Mutational analysis of a nanobody designed against a TipAS domain protein

The target is a TipAS antibiotic-recognition domain-containing protein from Verrucomicrobiae.

Target sequence: MALFTNYDEWRSSITGVCRLELTRSYCEERRKALADESDPATGDFVRAYGPAYRDTVVSWFRQAGEEAVK

Starting nanobody, numbered sequentially along the chain: QVQLVESGGGLVRTGGSLRLSCAASGSISIILTAKWYRQAPGLQREWIATIIDNGPTDYASSVEGRFTGSRENEETVYLYLNNLEPEDTAVYYCEVSDFFLGESYWGQGTQVTVSS

Co-folded model of the target and the binder:
């Protein structure tokens, strides 16, 4: 799977394809999970895409959460 | 609702081959990890393979060299079972994790029966 190269591309995929609402609580939950080195799913994510991309996606969830109306 | 459907099981003779598939139906976005397990009657469920998007595929020693996992697309994963033995008789399950939802899902299983 190709990696997203910027925040707008990533956000469009989540809201368009998954039909997910990027609420403050959802973004915070996903941000914390991806930052958690002990989470097995995070370990798999890092094995797939590397720690730098994981940190990038963490920052994208942080940004989306800060922009959230709800 | 997300549902996983395993298929491809059946009855095969010793030395035979099968291809199992694990397909998501419903609103799953992107499979990050697919894991295969099997459970024979009266035994504990056994992990047999892990397939990670863009990453390595890991196998249990009991199946390494005989079973091959591959990813067809973002919603479908295969497990090729080769040189099957009676000890491989079990219900085979897949577990997938969704990249965006951060959740995992299990299928109902597909029966594999290897006759001598």
């Amino acid at each position: 799977m190709a990696l997203f190269t910027n925040y707008d591309e990533w956000r469009s995929s989540i809201t368009g394809v998954c039909r997910l609402e990027l609420t403050r609580s959802y973004c915070e939950e996903r941000r914390k999970a991806l930052a958690d080195e002990s989470d097995p799913a995070t370990g798999d994510f890092v094995r797939a895409y590397g720690p730098a991309y994981r940190d990038t996606v963490v920052s994208w969830f942080r940004q989306a959460g800060e922009e959230a109306v709800k | 609702q997300v549902q996983l459907v395993e298929s491809g099981g059946g009855l095969v003779r010793t030395g035979g081959s099968l291809r199992l598939s694990c397909a998501a139906s419903g609103s799953i976005s992107i499979i990050l990890t697919a894991k295969w397990y099997r459970q024979a009657p009266g035994l504990q469920r056994e992990w047999i393979a892990t397939i990670i998007d863009n990453g390595p595929t890991d196998y249990a020693s009991s199946v390494e060299g005989r079973f091959t996992g591959s990813r067809e697309n973002e919603e479908t994963v295969y497990l090729y079972l080769n040189n099957l033995e009676p000890e491989d008789t079990a219900v085979y399950y897949c577990e997938v994790s969704d990249f965006f939802l951060g959740e995992s899902y299990w299928g109902q299983g597909t029966q594999v029966t290897v006759s001598s």

All structures and binding effects described here are computed predictions rather than measurements.

If binder Ser97 in CDR3 were mutated to Thr, binding would probably improve. Serine has no stable contact with the target, whereas threonine grazes target Ala41. So light a contact explains little, though the added methyl group may help seat the loop. This mutant becomes the working design.

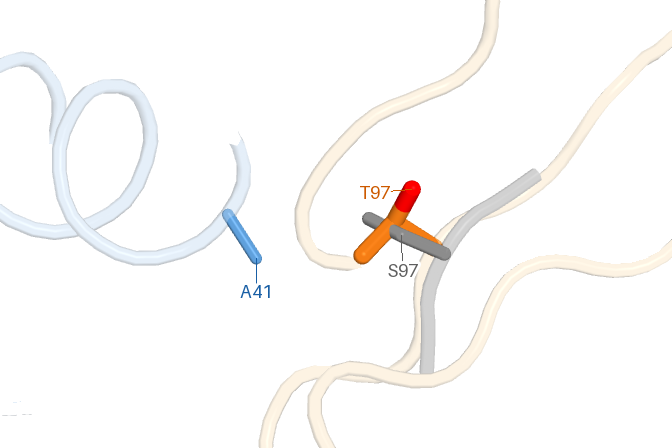
Ser97 to Thr beside target Ala41, with the old side chain gray, the new one orange and target residues blue. Dashes in these pictures mark polar contacts in a single prediction; the text counts only contacts that most of the models share.

Mutating binder Ile52 to Thr and Phe99 to Leu leaves predicted binding about the same. In CDR2, the smaller Thr52 keeps target Ala48 but loses Asp44 and Arg47. In CDR3, Leu99 keeps target Met1, Phe45 and Tyr49 but loses Phe4. Binder Phe100 trades packing against target Ser13 for a backbone hydrogen bond to Tyr26, perhaps offsetting these losses. The working design is unchanged.

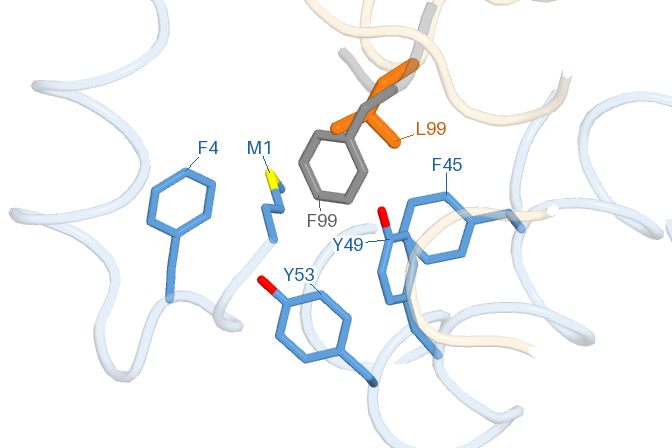
Phe99 to Leu among target Met1, Phe4, Phe45, Tyr49 and Tyr53.

The binder mutation Ile52 to Phe has little effect on predicted affinity. The ring lies against target Asp44 and Arg47 but gives up Ala48. Binder Lys35 gains a salt bridge to target Asp44 as binder Thr33 loses its hydrogen bond there, and binder Asn54 bonds to the target backbone at Ala48. These exchanges appear to cancel, and Ile52 stays.

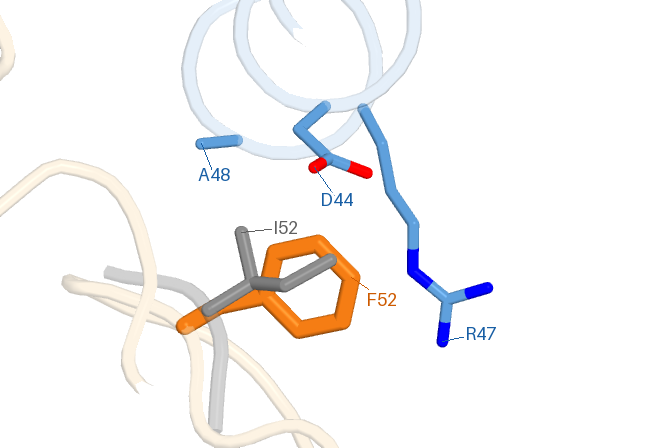
Ile52 to Phe beside target Asp44, Arg47 and Ala48.

Were binder Leu101 mutated to Asp, binding would probably be improved. This CDR3 residue stops packing against target Leu20 and Tyr26 and makes a backbone hydrogen bond to target Arg30. A short acidic side chain may suit the arginine's positive surroundings, although no salt bridge appears. Asp101 is carried forward.

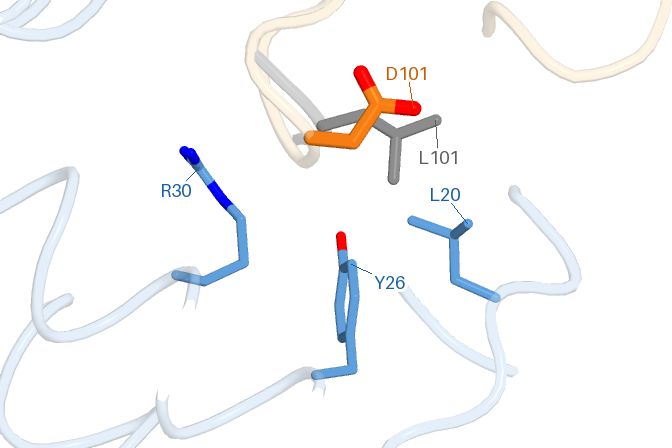
Leu101 to Asp near target Leu20, Tyr26 and Arg30.

Mutating binder Ser29 to Pro and Leu32 to Ile, both in CDR1, makes predicted binding far weaker. Position 29 loses its faint contact with target Val17 and Cys18, while Ile32 keeps leucine's target partners, Asp44, Phe45 and Tyr49. Binder Thr33 gains packing against target Asp44, but binder Asn54 loses its hydrogen bond to the backbone of target Met1. These modest shifts hardly explain the drop; proline or the β-branched isoleucine may strain the loop. Neither is kept.

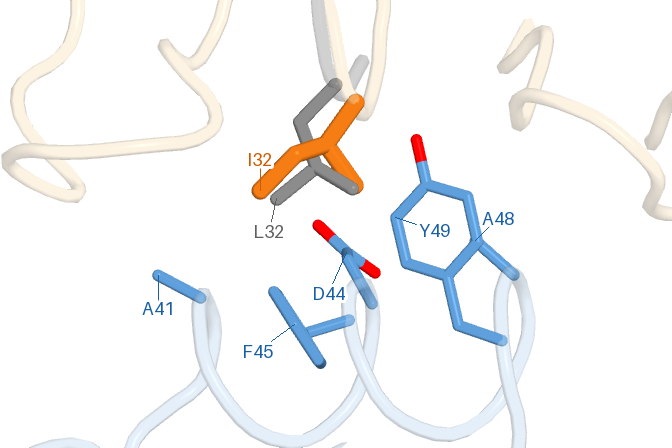
Leu32 to Ile among target Ala41, Asp44, Phe45, Ala48 and Tyr49.

The binder mutations Ile52 to Tyr and Asn54 to Phe severely compromise predicted affinity. Ile52 had rested against target Asp44, Arg47 and Ala48, and Asn54 had bonded to the target's Met1 backbone. The mutant cannot be placed reliably on the target and is discarded. Added bulk or the loss of a polar group in CDR2 could be responsible.

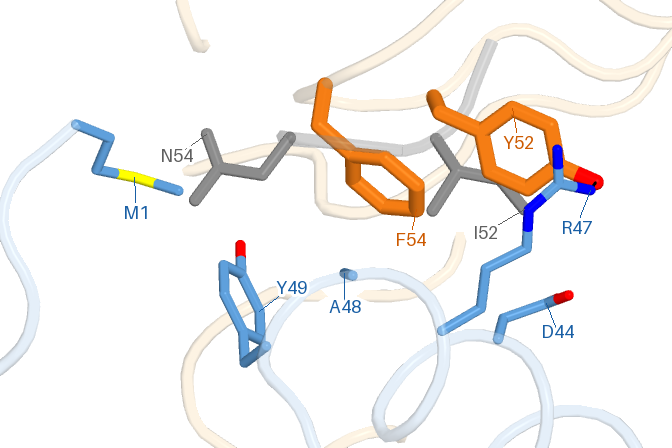
Ile52 to Tyr and Asn54 to Phe with target Met1, Asp44, Arg47, Ala48 and Tyr49.

If binder Leu32 were mutated to Arg and Thr33 to Lys, binding would probably be badly compromised. No dependable binding geometry emerges, and the working design stands. Leu32 had packed against target Asp44, Phe45 and Tyr49, and Thr33 had hydrogen bonded to the same aspartate. Despite that nearby acid, long cationic side chains may fit poorly on this partly aromatic surface.

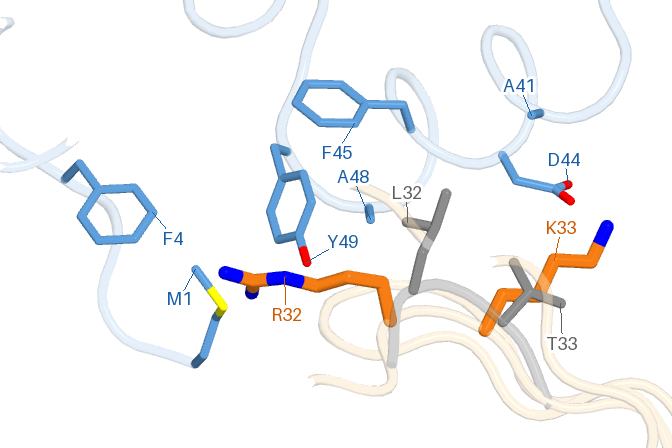
Leu32 to Arg and Thr33 to Lys, laid onto the earlier design's pose, with target Met1, Phe4, Ala41, Asp44, Phe45, Ala48 and Tyr49.

Mutating binder Lys35 to Arg makes modelled binding stronger. Lysine at this CDR1 position has no persistent target contact, but arginine forms a salt bridge with target Asp44, against which binder Thr33 now also packs. The longer reach and broad guanidinium group probably make the carboxylate easier to engage. Arg35 joins the working design.

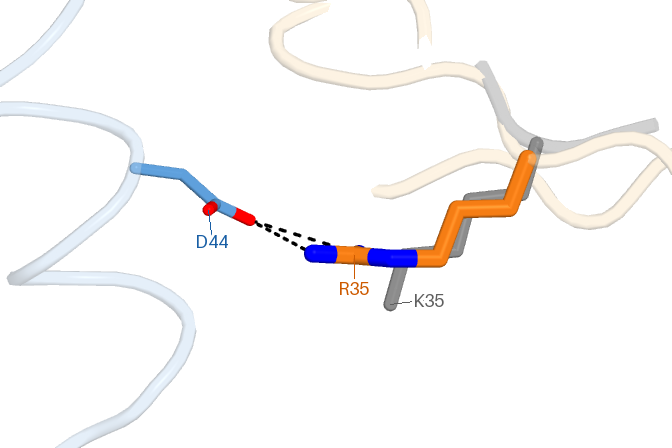
Lys35 to Arg beside target Asp44.

The binder mutations Gly55 to Asp and Phe99 to Leu leave expected affinity roughly unchanged. In CDR2, Asp55 turns a glancing contact with target Arg47 into packing and a salt bridge, and binder Asn54 gains packing and a hydrogen bond at target Ala48. Leu99 again loses target Phe4. A gain at one site may mask a loss at the other, and neither mutation is adopted.

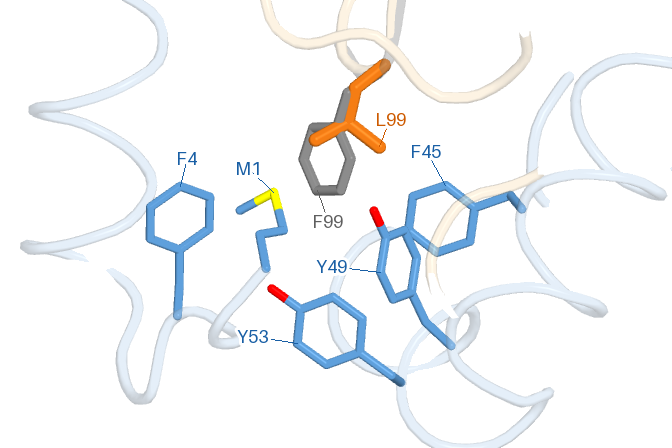
Phe99 to Leu with target Met1, Phe4, Phe45, Tyr49 and Tyr53.

If binder Gly102 in CDR3 were mutated to Lys, binding would probably suffer greatly. Glycine only brushes target Arg30 and Ala41. Lysine forms a salt bridge with target Asp39 but brings its positive charge close to Arg30, which loses its backbone hydrogen bond with binder Asp101. Repulsion and crowding plausibly outweigh the new pairing, and glycine is retained.

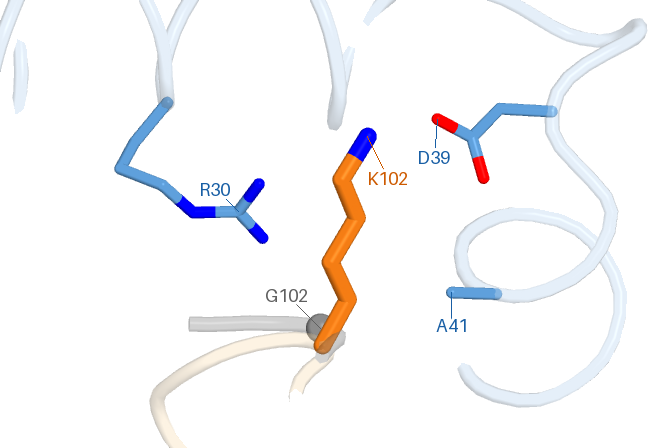
Gly102 to Lys near target Arg30, Asp39 and Ala41.

Mutating binder Thr33 to His and Asp101 to Glu makes predicted binding much weaker. Thr33 had packed against and hydrogen bonded to target Asp44, and Asp101 had made a backbone hydrogen bond to target Arg30. Both replacements are larger and may not fit, but without a reliable model of the complex the cause is unresolved. Both are dropped.

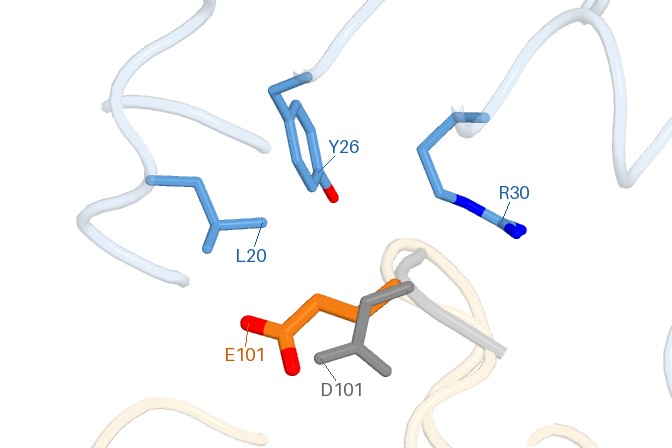
Asp101 to Glu near target Leu20, Tyr26 and Arg30.

The binder mutation Asp58 to Leu sharply reduces predicted affinity. Leucine cannot replace the salt bridge from this CDR2 aspartate to target Arg47, and the mutant's position on the target becomes uncertain. This suggests that the charge pair helps anchor the nanobody. Asp58 remains.

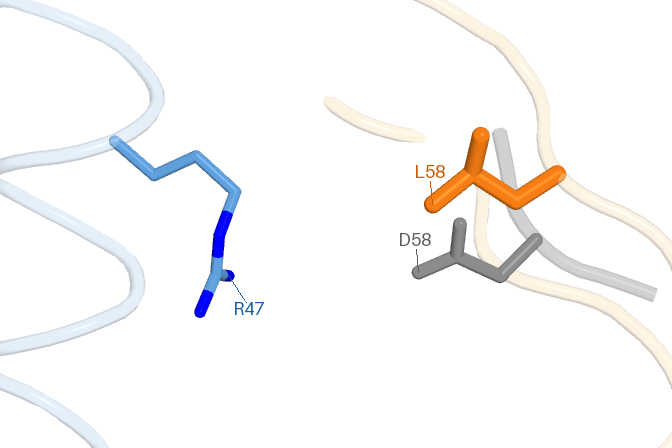
Asp58 to Leu beside target Arg47.

Were binder Asp58 mutated to Trp and Phe100 to Leu, binding would probably be severely impaired. The mutant yields no trustworthy complex and is set aside. It lacks both the acid that paired with target Arg47 and the CDR3 ring that lay against target Phe4, Ser13, Ile14 and Cys18. Losing Asp58 could suffice, so the cost of Leu100 is unknown.

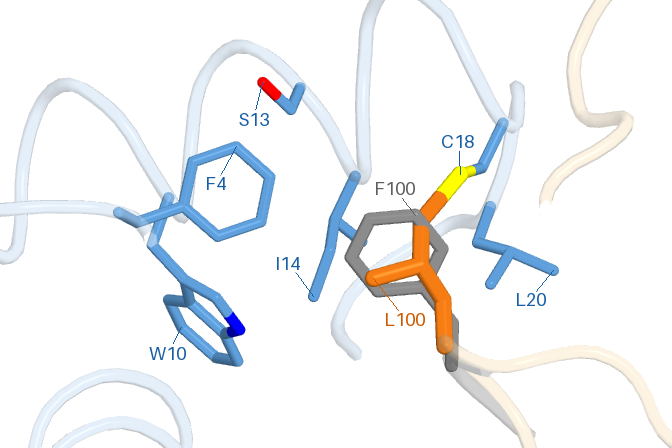
Phe100 to Leu among target Phe4, Trp10, Ser13, Ile14, Cys18 and Leu20.

Mutating binder Gly102 to Ile makes computed binding far weaker. Isoleucine adds packing against target Leu34, Ala41 and Phe45, and binder Glu103 gains a salt bridge to target Arg30. However, binder Phe100 loses its backbone hydrogen bond to that arginine, and binder Glu74 loses contact with target Met1. Since both charged and hydrophobic replacements fare badly, the loop probably depends on glycine's small size or flexibility. Gly102 stays.

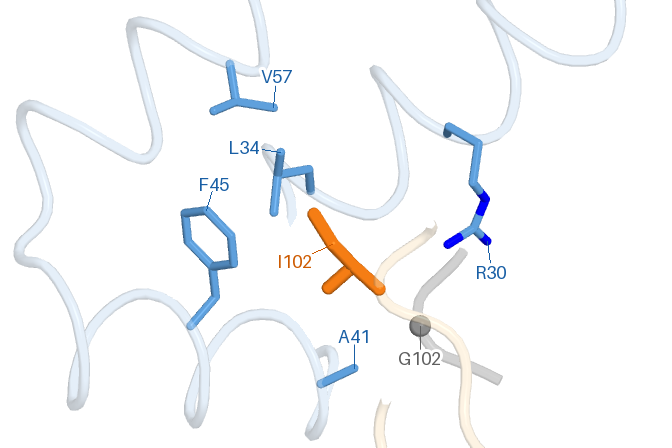
Gly102 to Ile among target Arg30, Leu34, Ala41, Phe45 and Val57.

The binder mutation Phe99 to Met compromises predicted affinity. Methionine keeps target Met1, Phe45 and Tyr49 but loses Phe4, and binder Ile52 parts from target Asp44. A rigid ring may fill this aromatic site better than a flexible chain. The Leu99 double mutants also lost target Phe4 without a clear penalty, so that contact may not be the whole explanation. Phe99 is retained.

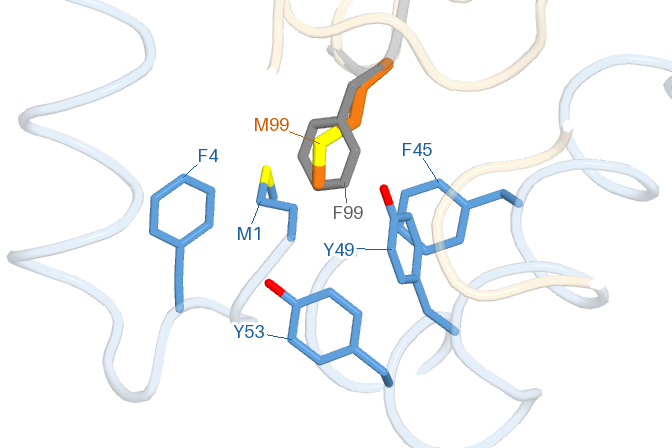
Phe99 to Met among target Met1, Phe4, Phe45, Tyr49 and Tyr53.

If binder Arg35 were mutated to Ser, binding would probably be weakened. The short, neutral serine loses the salt bridge to target Asp44 and finds no lasting substitute. Together with the comparison to lysine, this supports the value of a positive charge that reaches the aspartate. The working design keeps Arg35.

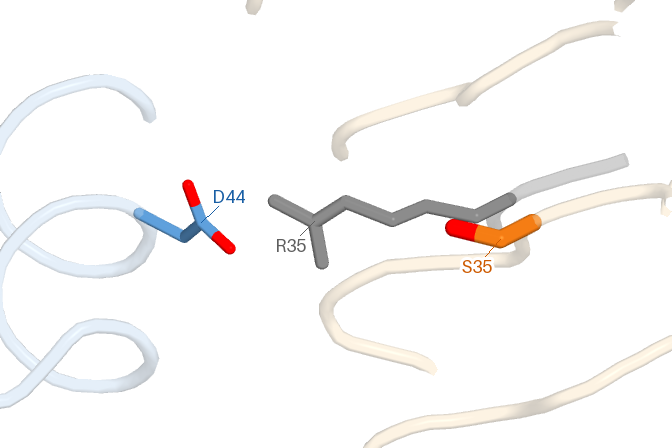
Arg35 to Ser beside target Asp44.

Mutating binder Ser29 to Phe and Leu32 to Met makes predicted binding stronger. Position 29 shifts its marginal contact from target Cys18 to Arg19, and Met32 retains target Asp44, Phe45 and Tyr49. Elsewhere, binder Val2 packs against target Arg19, binder Ser27 hydrogen bonds to it, and binder Ile28 meets target Gly16. Target Asp44 loses its hydrogen bond from binder Thr33 and its packing with binder Ile52, and binder Phe100 leaves target Cys18. The benefit may come from a resettling of CDR1, but cannot be assigned to either mutation alone. Both are carried forward.

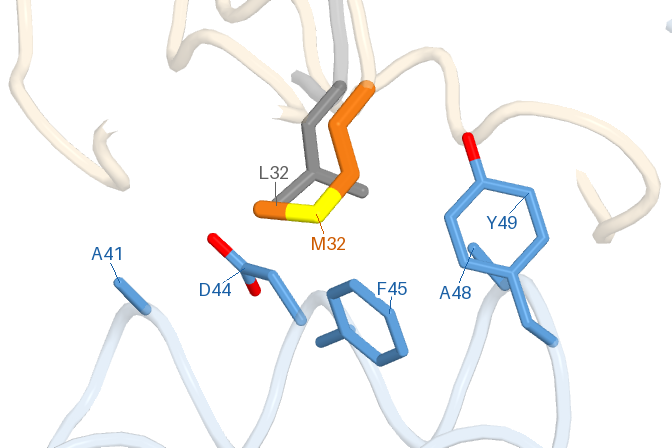
Leu32 to Met among target Ala41, Asp44, Phe45, Ala48 and Tyr49.

The binder mutations Pro56 to Gln and Asp98 to Glu boost predicted affinity. In CDR2, Gln56 only skims target Arg47, as proline did. In CDR3, Glu98 preserves the salt bridge to target Arg19 and also packs against it. Binder Asn54 gains a hydrogen bond to the backbone of target Arg47 and packing against Ala48, and binder Thr97 bonds to target Asp44, while binder Asp101 loses its backbone bond to target Arg30. Glutamate's extra length may help, although no mutant isolates it. Both mutations enter the working design.

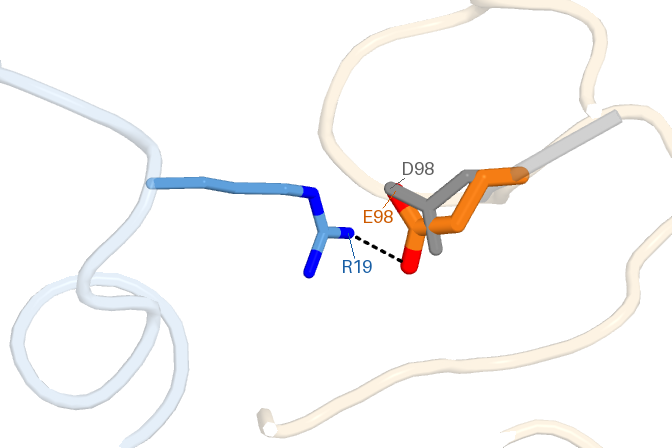
Asp98 to Glu beside target Arg19.

If binder Asp101 alone were mutated to Glu, binding would probably be heavily compromised. By now the aspartate packs against target Leu20 and forms a salt bridge with target Arg19. Glutamate keeps Leu20 but exchanges the bridge for a hydrogen bond to target Tyr26 and a backbone bond to target Arg30. Binder Phe100 regains target Cys18, yet binder Val2 and Ile28 lose their hold on target Arg19, and Ile28 also leaves target Gly16. One extra methylene thus appears to unsettle the network around Arg19. Asp101 is kept.

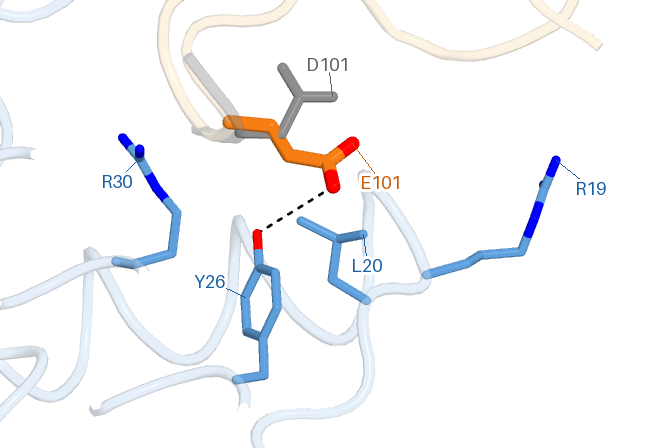
Asp101 to Glu among target Arg19, Leu20, Tyr26 and Arg30.

The best design combines Ser29 to Phe, Leu32 to Met, Lys35 to Arg, Pro56 to Gln, Ser97 to Thr, Asp98 to Glu and Leu101 to Asp. It is predicted to bind far better than the starting nanobody, and its interface is modelled with confidence.

Final sequence: QVQLVESGGGLVRTGGSLRLSCAASGSIFIIMTARWYRQAPGLQREWIATIIDNGQTDYASSVEGRFTGSRENEETVYLYLNNLEPEDTAVYYCEVTEFFDGESYWGQGTQVTVSS

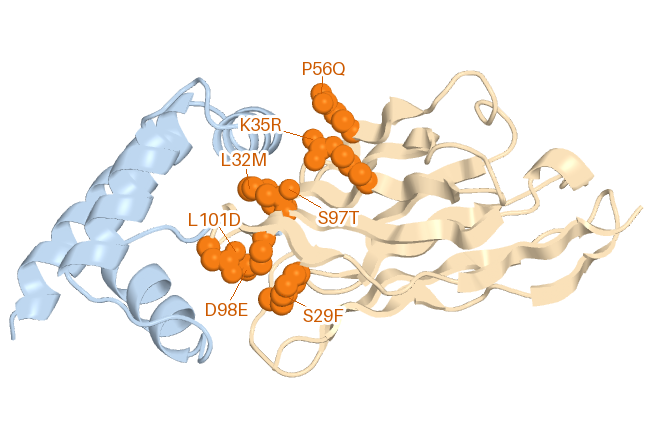
The whole final complex, with the target pale blue, the binder pale orange and side chains that differ from the start as orange spheres.

The predictions favor a binder with a hydrophobic center bordered by well-placed charges. At the center, binder Phe99 lies against target Met1, Phe4, Phe45, Tyr49 and Tyr53, binder Phe100 against target Phe4, Ser13, Ile14 and Val17, and binder Met32 against target Asp44, Phe45 and Tyr49. Around them, target Asp44 is best served by arginine at binder position 35, with compact threonines at 33 and 97. Target Arg47 favors an acid at binder position 58. Target Arg19 pairs with binder Glu98 and Asp101, supported by binder Val2, Ser27, Ile28 and Tyr105. Binder position 52 is more tolerant, accepting phenylalanine with little change.

On the binder, the predictions argue against removing the charge at 35 or 58, lengthening Asp101, placing methionine at 99, or replacing Gly102 with a large side chain, even one that adds contacts. They also disfavor Pro29 with Ile32, Arg32 with Lys33, and Tyr52 with Phe54, although these were assessed only as pairs.